Replacing side chains in a minibinder for ketosteroid isomerase

A methionine on a loop of ketosteroid isomerase rests against two helices of the 84-residue minibinder examined here. It belongs to a site rich in methionine and proline, with a glutamate close by on the same loop. Nothing here is measured in a laboratory: the structures are predicted, and each effect is judged from a computed assessment of the interface.

Target sequence: MTAYETPEDAEDAYYDAIDESDLEKMMSVWSDASQTVCLLPMQPMQHGKQAIRGMWQAMLNPSMRVDITVNHLQWSNFGEIAIHVVEESVLVPAMGERQPPIYATNIFHKVDDGWRMLMHLNSPAPPPEGMMPPGMPGQ

Starting binder: SEYERRQRERLARLEELARQYEAAGNDKEANERIIRQFFETLRKMYEAAKAMHGEGSAAVYAVVFVLYEVIRIIVATNMRRMQQ

The two are predicted to dock like this:
Amino acid sequence: MTAYETPEDAEDAYYDAIDESDLEKMMSVWSDASQTVCLLPMQPMQHGKQAIRGMWQAMLNPSMRVDITVNHLQWSNFGEIAIHVVEESVLVPAMGERQPPIYATNIFHKVDDGWRMLMHLNSPAPPPEGMMPPGMPGQ
Amino acid sequence: SEYERRQRERLARLEELARQYEAAGNDKEANERIIRQFFETLRKMYEAAKAMHGEGSAAVYAVVFVLYEVIRIIVATNMRRMQQ
Repeated sequence: MTAYETPEDAEDAYYDAIDESDLEKMMSVWSDASQTVCLLPMQPMQHGKQAIRGMWQAMLNPSMRVDITVNHLQWSNFGEIAIHVVEESVLVPAMGERQPPIYATNIFHKVDDGWRMLMHLNSPAPPPEGMMPPGMPGQ
Repeated sequence: SEYERRQRERLARLEELARQYEAAGNDKEANERIIRQFFETLRKMYEAAKAMHGEGSAAVYAVVFVLYEVIRIIVATNMRRMQQ
């Protein structure tokens, strides 16, 4: 049983699990509550721990290892709920450079054995082709 | 332009790699090789966009869009394989 004593501990474990490609660590971060939601860039929204596990099992692949640098923009704590707004800067080692950041909102709630992630919501992905702002290379 | 032609060729390469990835099934060595080729191609697209238009440009942002599309394709394929 993994105890995350603070929302920050749970959040660190979430990003560590991505860096380490550790599915079991990832799943230890997620709440058992039916309200769990994970929305990653360009991915369908996943509802509930079983769907979230399936997506992370498909995502956490030795050939797709990534490192994410997190910059916190806002910290909110409402007793048993914590909300962090962050920028995520993704490094894919094969690409050699860190990509421009995107936003995420990480929501945690307190349970009997510590804090667990309830929701992870990335900001919208870049616009689809044909909806790009004027002046963007469409080629 | 030469830049636009090469970026179109790289996009076509990514489409071909997607077809290869879907066809490879559970061949672990092939899957790993194809994923590496996805990211090598993306790296070339990123470097070209940055060199041509500068970091933070709309062109670089467009490559980030392609990166996330590639990730989406790989994950969707992996999920289908797990359901079989």

That methionine is target Met95. The binder's second helix runs along its loop, where binder Lys50 forms a salt bridge with target Glu97. The third helix reaches across target Pro100 and Met42 to the target helix carrying Ala58 and Met59. Each trial makes replacements in the binder and is compared with the parent, the best design so far.

The first trial, Arg72Glu, reverses the charge of a third-helix residue that lies against target Met42. Predicted affinity decreases sharply, and the binder can no longer be placed reliably. Arginine's long hydrocarbon stem may suit methionine better than a shorter side chain ending in a carboxylate.

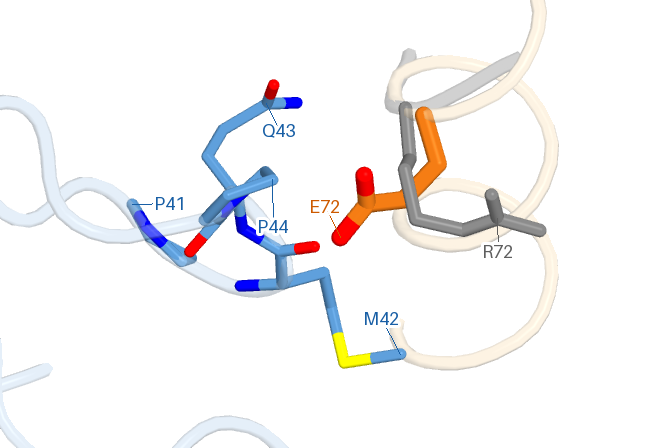
Arg72Glu overlaid on the parent's pose, with the old side chain in gray, the new one in orange, and target Pro41, Met42, Gln43 and Pro44 in blue. These views use one predicted model apiece and draw its polar contacts as dashes; the discussion ignores those that don't recur across predictions.

Phe39Leu/Arg43Met/Leu67Tyr/Met82Leu alters both contacting helices. Phe39 touches target Met64, Val92 and Ala94, Arg43 and Leu67 meet target Met95, and Met82 lies on target Gln57 and Ala58. The variant is predicted to bind far worse, with no dependable binding geometry. Shrinking Phe39 while enlarging Leu67 could spoil the fit around the target loop, but the individual effects cannot be separated.

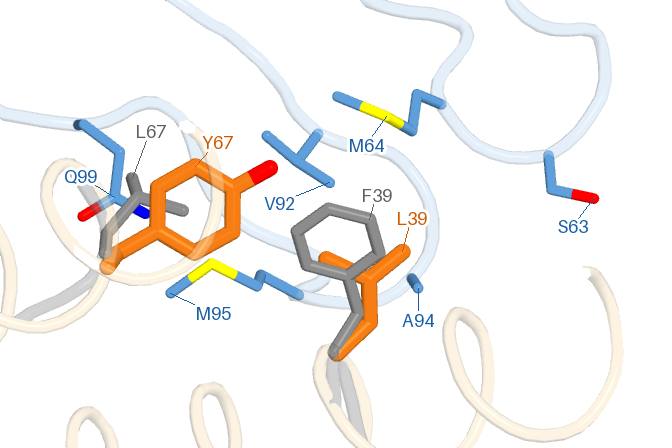
Phe39Leu and Leu67Tyr on the parent's pose, near target Met64, Val92, Met95 and Gln99.

Glu32Ile replaces a second-helix residue that only grazes target Ser63. Computed binding goes down steeply, and the binder's position becomes uncertain. So faint a contact does not explain so large a loss.

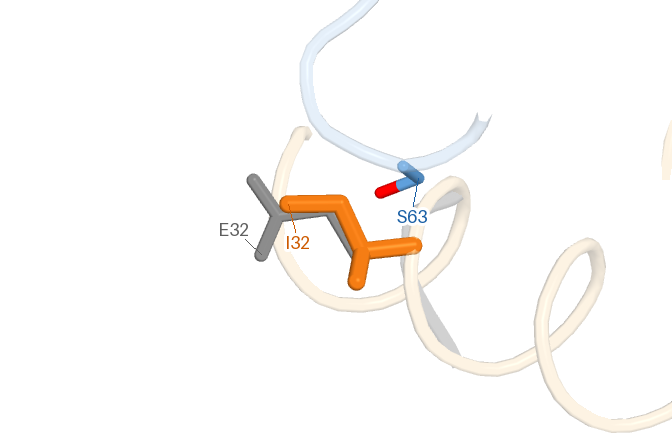
Glu32Ile on the parent's pose, beside target Ser63.

In Glu32Lys/Arg43Ile/Ala62Lys/Leu67Phe, the original Glu32 is near target Ser63, Arg43 and Leu67 touch target Met95, and Ala62 has no lasting contact. The modelled interaction gets weaker, and no trustworthy complex emerges. Altered packing around the target methionine is one possible cause, and the added lysines are another.

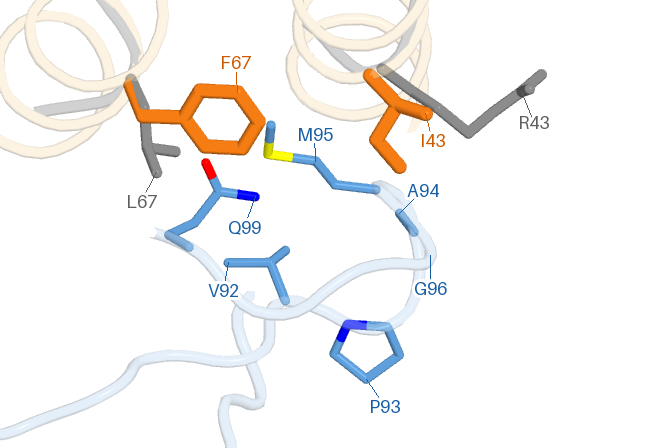
Leu67Phe and Arg43Ile on the parent's pose, around target Val92, Ala94, Met95 and Gln99.

Glu47Arg reverses a charge on the second helix, at a position with no consistent target contact. Predicted affinity increases greatly. Arg47 forms a salt bridge with target Glu97, so the likely gain comes from exchanging a repulsive neighbor for an attractive one. A position that touches nothing can still be within reach of a partner. This variant becomes the parent.

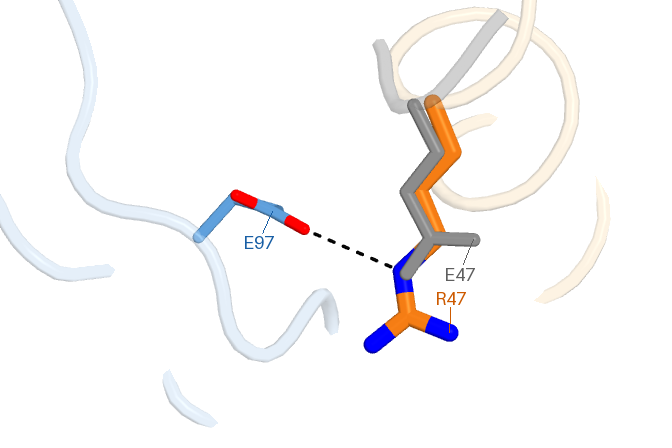
Glu47Arg with target Glu97.

Next comes Glu32Gln/Ile35Val/Arg43Lys/Ser57Leu. Glu32 and Ile35 sit by target Ser63, Arg43 rests on target Met95, and Ser57, in a binder loop, brushes target Met131. The modelled interaction gets much weaker, leaving the binder without a clear placement. Shorter side chains at 35 and 43 may give up packing, or the loop may tolerate leucine poorly.

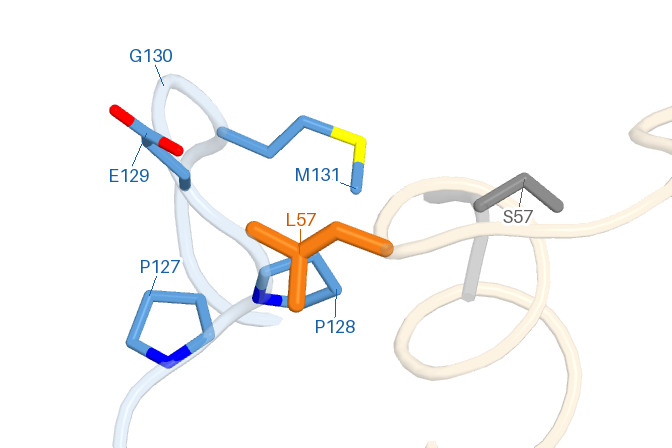
Ser57Leu on the parent's pose, beside the target stretch from Pro127 to Met131.

Glu32Arg/Ile35Tyr/Arg43Glu/Tyr61Ile revisits the positions facing target Ser63 and Met95 and adds Tyr61, whose ring touches target Pro100, Pro128 and Pro134. This combination is predicted to bind much worse, and its contacts cannot be assigned with confidence. Aromatic rings stack well on proline, so losing Tyr61 could matter, as could adding an acid near the loop bearing target Glu97.

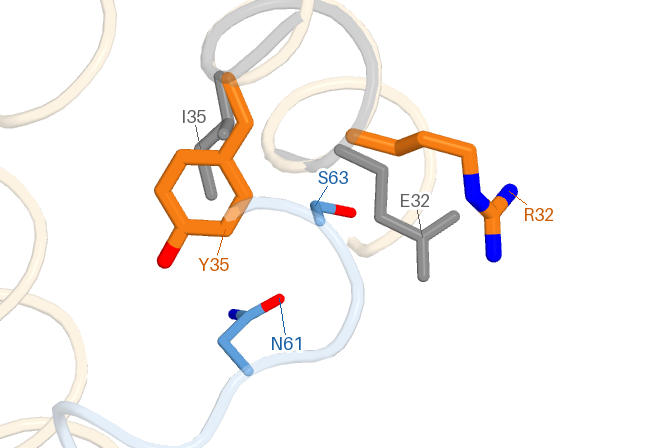
Ile35Tyr and Glu32Arg on the parent's pose, with target Asn61 and Ser63.

Phe65Asp puts a small acid in place of a third-helix ring that touches target Met42. Computed binding stays about the same, and the parent is kept. Asp65 makes no regular target contact, which suggests that the ring contributes little despite its place at the interface.

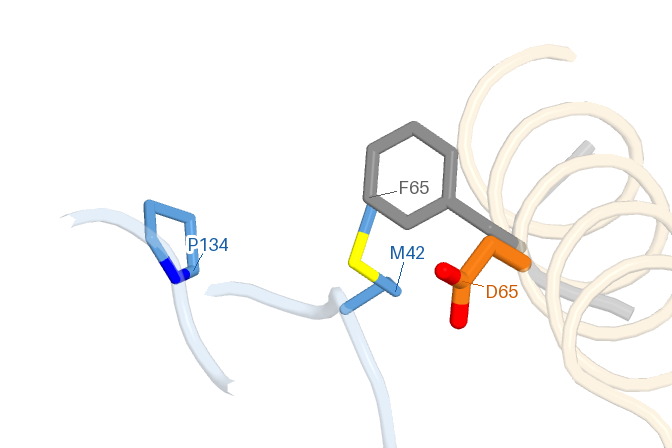
Phe65Asp with target Met42 and Pro134.

Tyr46Thr/His53Tyr/Glu69Asp/Val75Thr spans the second and third helices. Tyr46 lies on target Met95 and Glu97, His53 has no stable partner, Glu69 meets target Met42, and Val75 meets target Met59. Computed binding goes up, and all four replacements are carried forward. Thr46 only skims the target loop, Tyr53 just reaches target Met131, Asp69 stays on target Met42, and Thr75 touches target Ala58 as well as Met59. Binder Val60, Tyr68 and Met79 also gain contacts with target Pro100, Ile102 and Ala58, respectively. The third helix may be seating more closely, though no single replacement can take the credit.

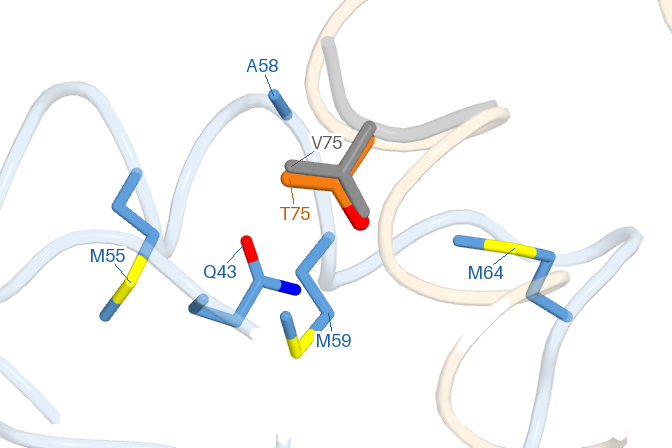
Val75Thr among target Gln43, Met55, Ala58, Met59 and Met64.

Glu32Gln, now alone, removes the charge from the residue that grazes target Ser63. Predicted affinity is essentially unchanged, so Glu32 stays. Glutamine keeps the light contact, and binder Leu11 picks up target Pro137. Set beside Glu32Ile, this suggests that polarity or an unbranched, helix-friendly shape matters more here than charge, although the two trials have different parents.

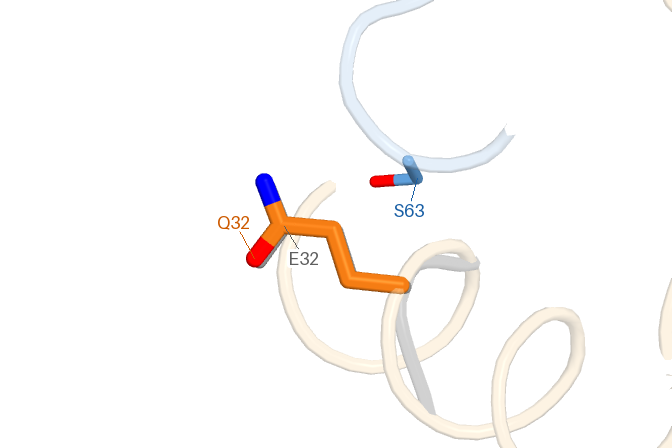
Glu32Gln beside target Ser63.

Val64Pro changes a third-helix residue resting on target Pro100. The variant is predicted to bind about as well as the parent and is not retained. Pro64 keeps that contact, while binder Val60 loses its own with the same target proline. Proline often disrupts helices, but the model tolerates it here.

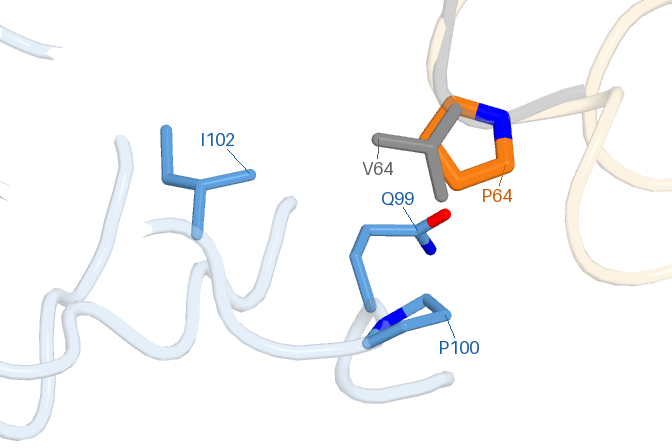
Val64Pro with target Gln99, Pro100 and Ile102.

Tyr3Ser removes a ring from the first helix, where it has no persistent contact with the target. Computed binding holds level, and the parent stands. Ser3 is likewise unengaged, and binder Thr75 loses touch with target Ala58 at no evident cost.

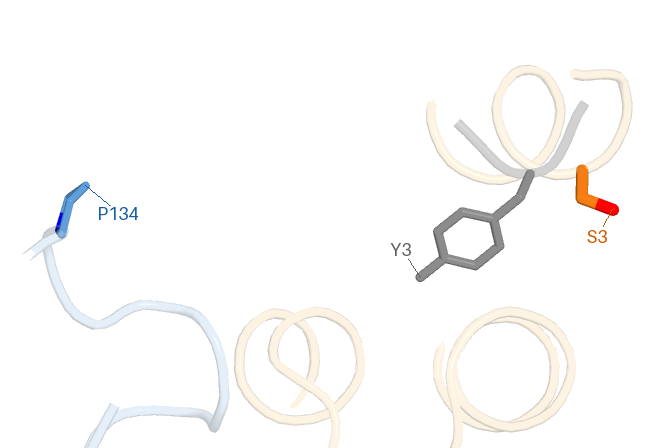
Tyr3Ser with target Pro134.

Gln7Pro changes another first-helix residue with no regular target partner. The modelled interaction is about as strong as before, and Gln7 is kept. Proline finds no partner either, so this position probably has little role in recognition.

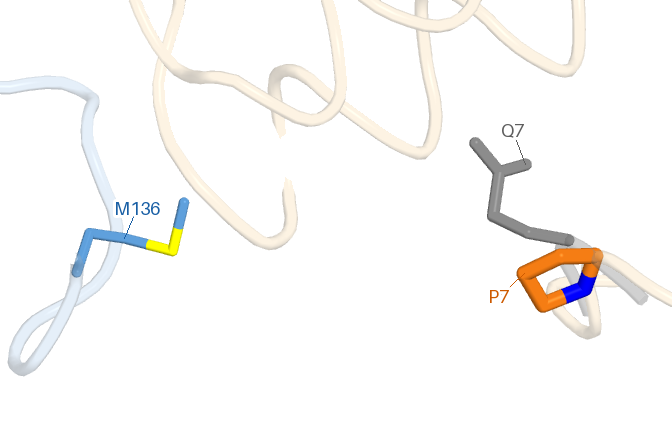
Gln7Pro with target Met136.

Leu42Phe enlarges a second-helix side chain lying against target Met95. A large decrease in predicted affinity follows. Phe42 touches target Met95 and Gln99, but binder Phe39 loses target Ala94, Leu67 loses target Met95, and Thr75 loses target Ala58. The rigid ring seems to act as a wedge, gaining a contact at its neighbors' expense.

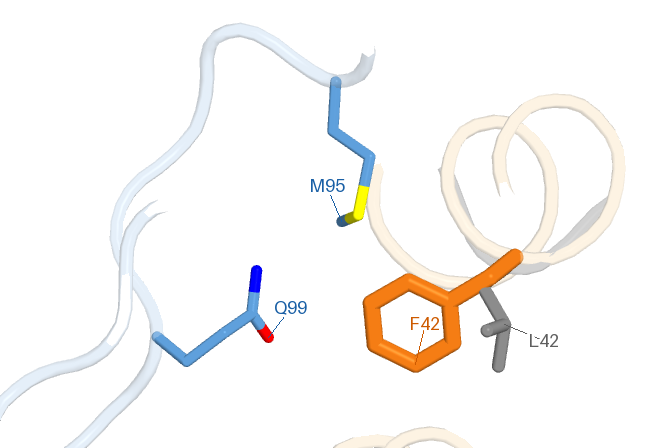
Leu42Phe with target Met95 and Gln99.

Leu67Asp introduces an acid where the third helix meets target Met95 and Gln99. Computed binding goes far down, and the prediction no longer settles on a reliable arrangement. Aspartate is costly to strip of water and offers methionine little nonpolar surface, which probably accounts for the loss.

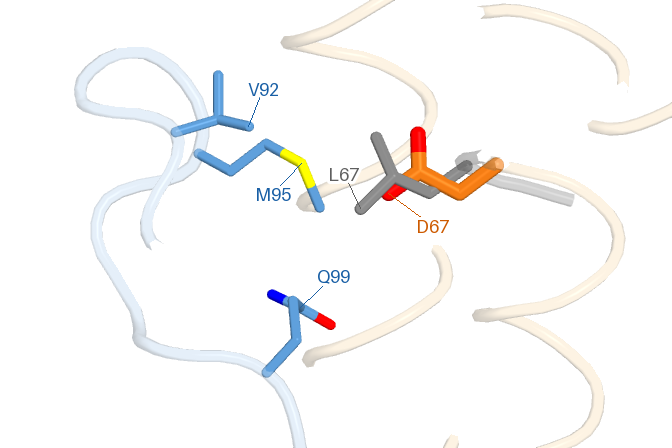
Leu67Asp on the parent's pose, with target Val92, Met95 and Gln99.

Ala58Ile adds bulk early in the binder's third helix, where the alanine touches target Met131. Predicted affinity hardly moves, and alanine remains. Isoleucine touches the same methionine, so its extra carbons appear to add nothing useful.

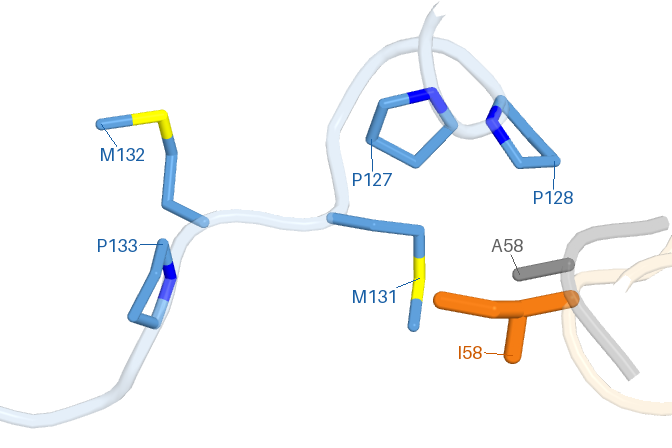
Binder Ala58Ile near target Pro128, Met131 and Pro133.

Ala59Leu enlarges the adjacent binder residue, which has no sustained target contact. The variant is predicted to bind worse. Leu59 reaches target Pro133, but binder Val60 parts from target Pro100 and Thr75 from target Ala58. Each of those losses is tolerated separately in earlier trials, so together they may signal a broader shift of the helix.

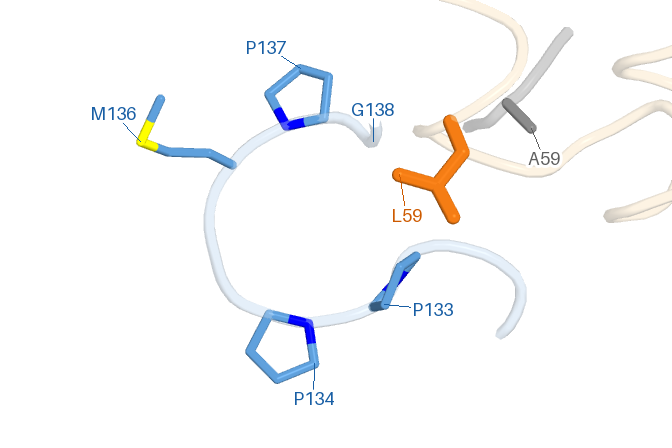
Ala59Leu near target Pro133, Pro134, Met136 and Pro137.

Val64Ser places a small polar residue where valine lies on target Pro100. The modelled interaction gets stronger, making this the new parent. Ser64 keeps the contact, and binder Tyr61 gains target Pro126 and Pro127. Since proline at 64 makes no difference, a plausible reading is that serine, smaller than either valine or proline, leaves room for the tyrosine to settle against the target.

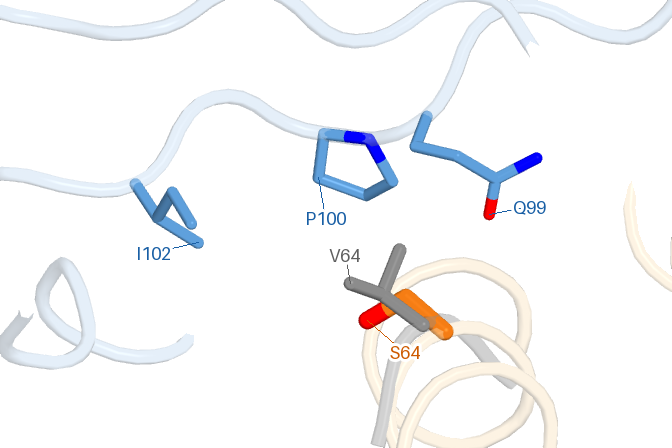
Val64Ser with target Gln99, Pro100 and Ile102.

Phe39Trp/Ser57Ile/Ala59Tyr/Met82Thr ranges across the interface. Phe39 sits among target Met64, Val92, Ala94 and Met95, Ser57 brushes target Pro128, Ala59 now touches target Pro133, and Met82 covers target Gly54, Gln57 and Ala58. Predicted affinity decreases greatly. The binder adopts a different pose, in which Ile57 lies on target Trp56 and Val66 and forms a backbone hydrogen bond with target Met59, while the other new residues find no steady partners. Added bulk at 39 or 59 may be incompatible with the original fit, but this trial cannot single out a cause.

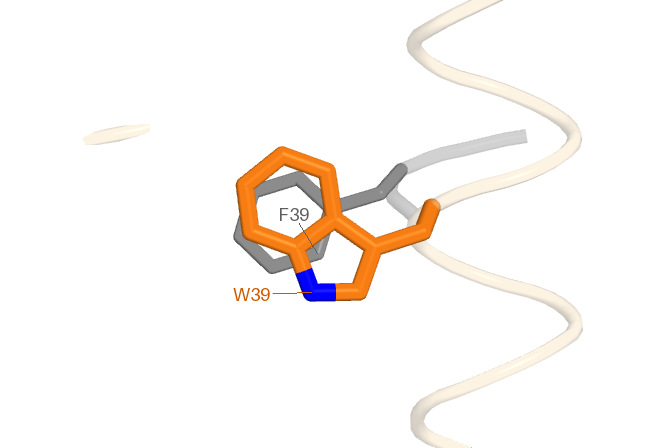
Phe39Trp with the parent overlaid on the new pose, and no target residue near enough to be drawn.

The best design overall is therefore the one from the Val64Ser trial. It carries Tyr46Thr/Glu47Arg/His53Tyr/Val64Ser/Glu69Asp/Val75Thr, has a confidently modelled interface, and is predicted to bind far better than the start.

Final binder: SEYERRQRERLARLEELARQYEAAGNDKEANERIIRQFFETLRKMTRAAKAMYGEGSAAVYAVSFVLYDVIRIITATNMRRMQQ

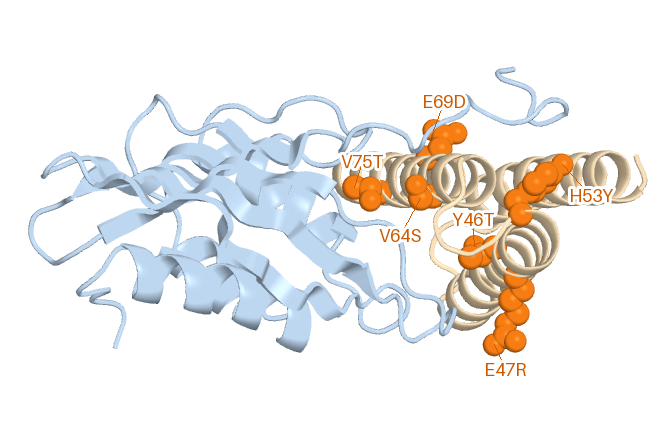
The final complex, with the target in pale blue, the binder in pale orange, and side chains that differ from the start as orange spheres.

Against this target, the predictions favor a closely fitted nonpolar surface around target Met95, formed by binder Phe39, Leu42, Leu67 and the stem of Arg43. Next to it they favor positive charge facing target Glu97, with Arg47 joining Lys50 as the clearest single gain. Along the third helix, they favor a small serine at 64 against target Pro100, accompanied by Tyr61 lying on target Pro126 to Pro128 and hydrogen bonding to the backbone of target Ala125.

The rest of the modelled interface is less thoroughly tested. Binder Tyr68, Asp69 and Arg72 surround target Met42, Ile35 and Ile74 meet target Met64, and Thr75, Asn78, Met79 and Met82 follow the target helix, with Asn78 hydrogen bonded to the backbone of target Ala58. Binder positions 3, 7, 58 and 65 each tolerate the one replacement tried there.

The predictions argue against an acid at binder position 67 or 72, a bulky ring at 42, a large side chain at 59, and isoleucine in place of a polar residue at 32. More generally, they favor replacements that let neighboring side chains keep or extend their contacts over those that gain a contact by adding bulk.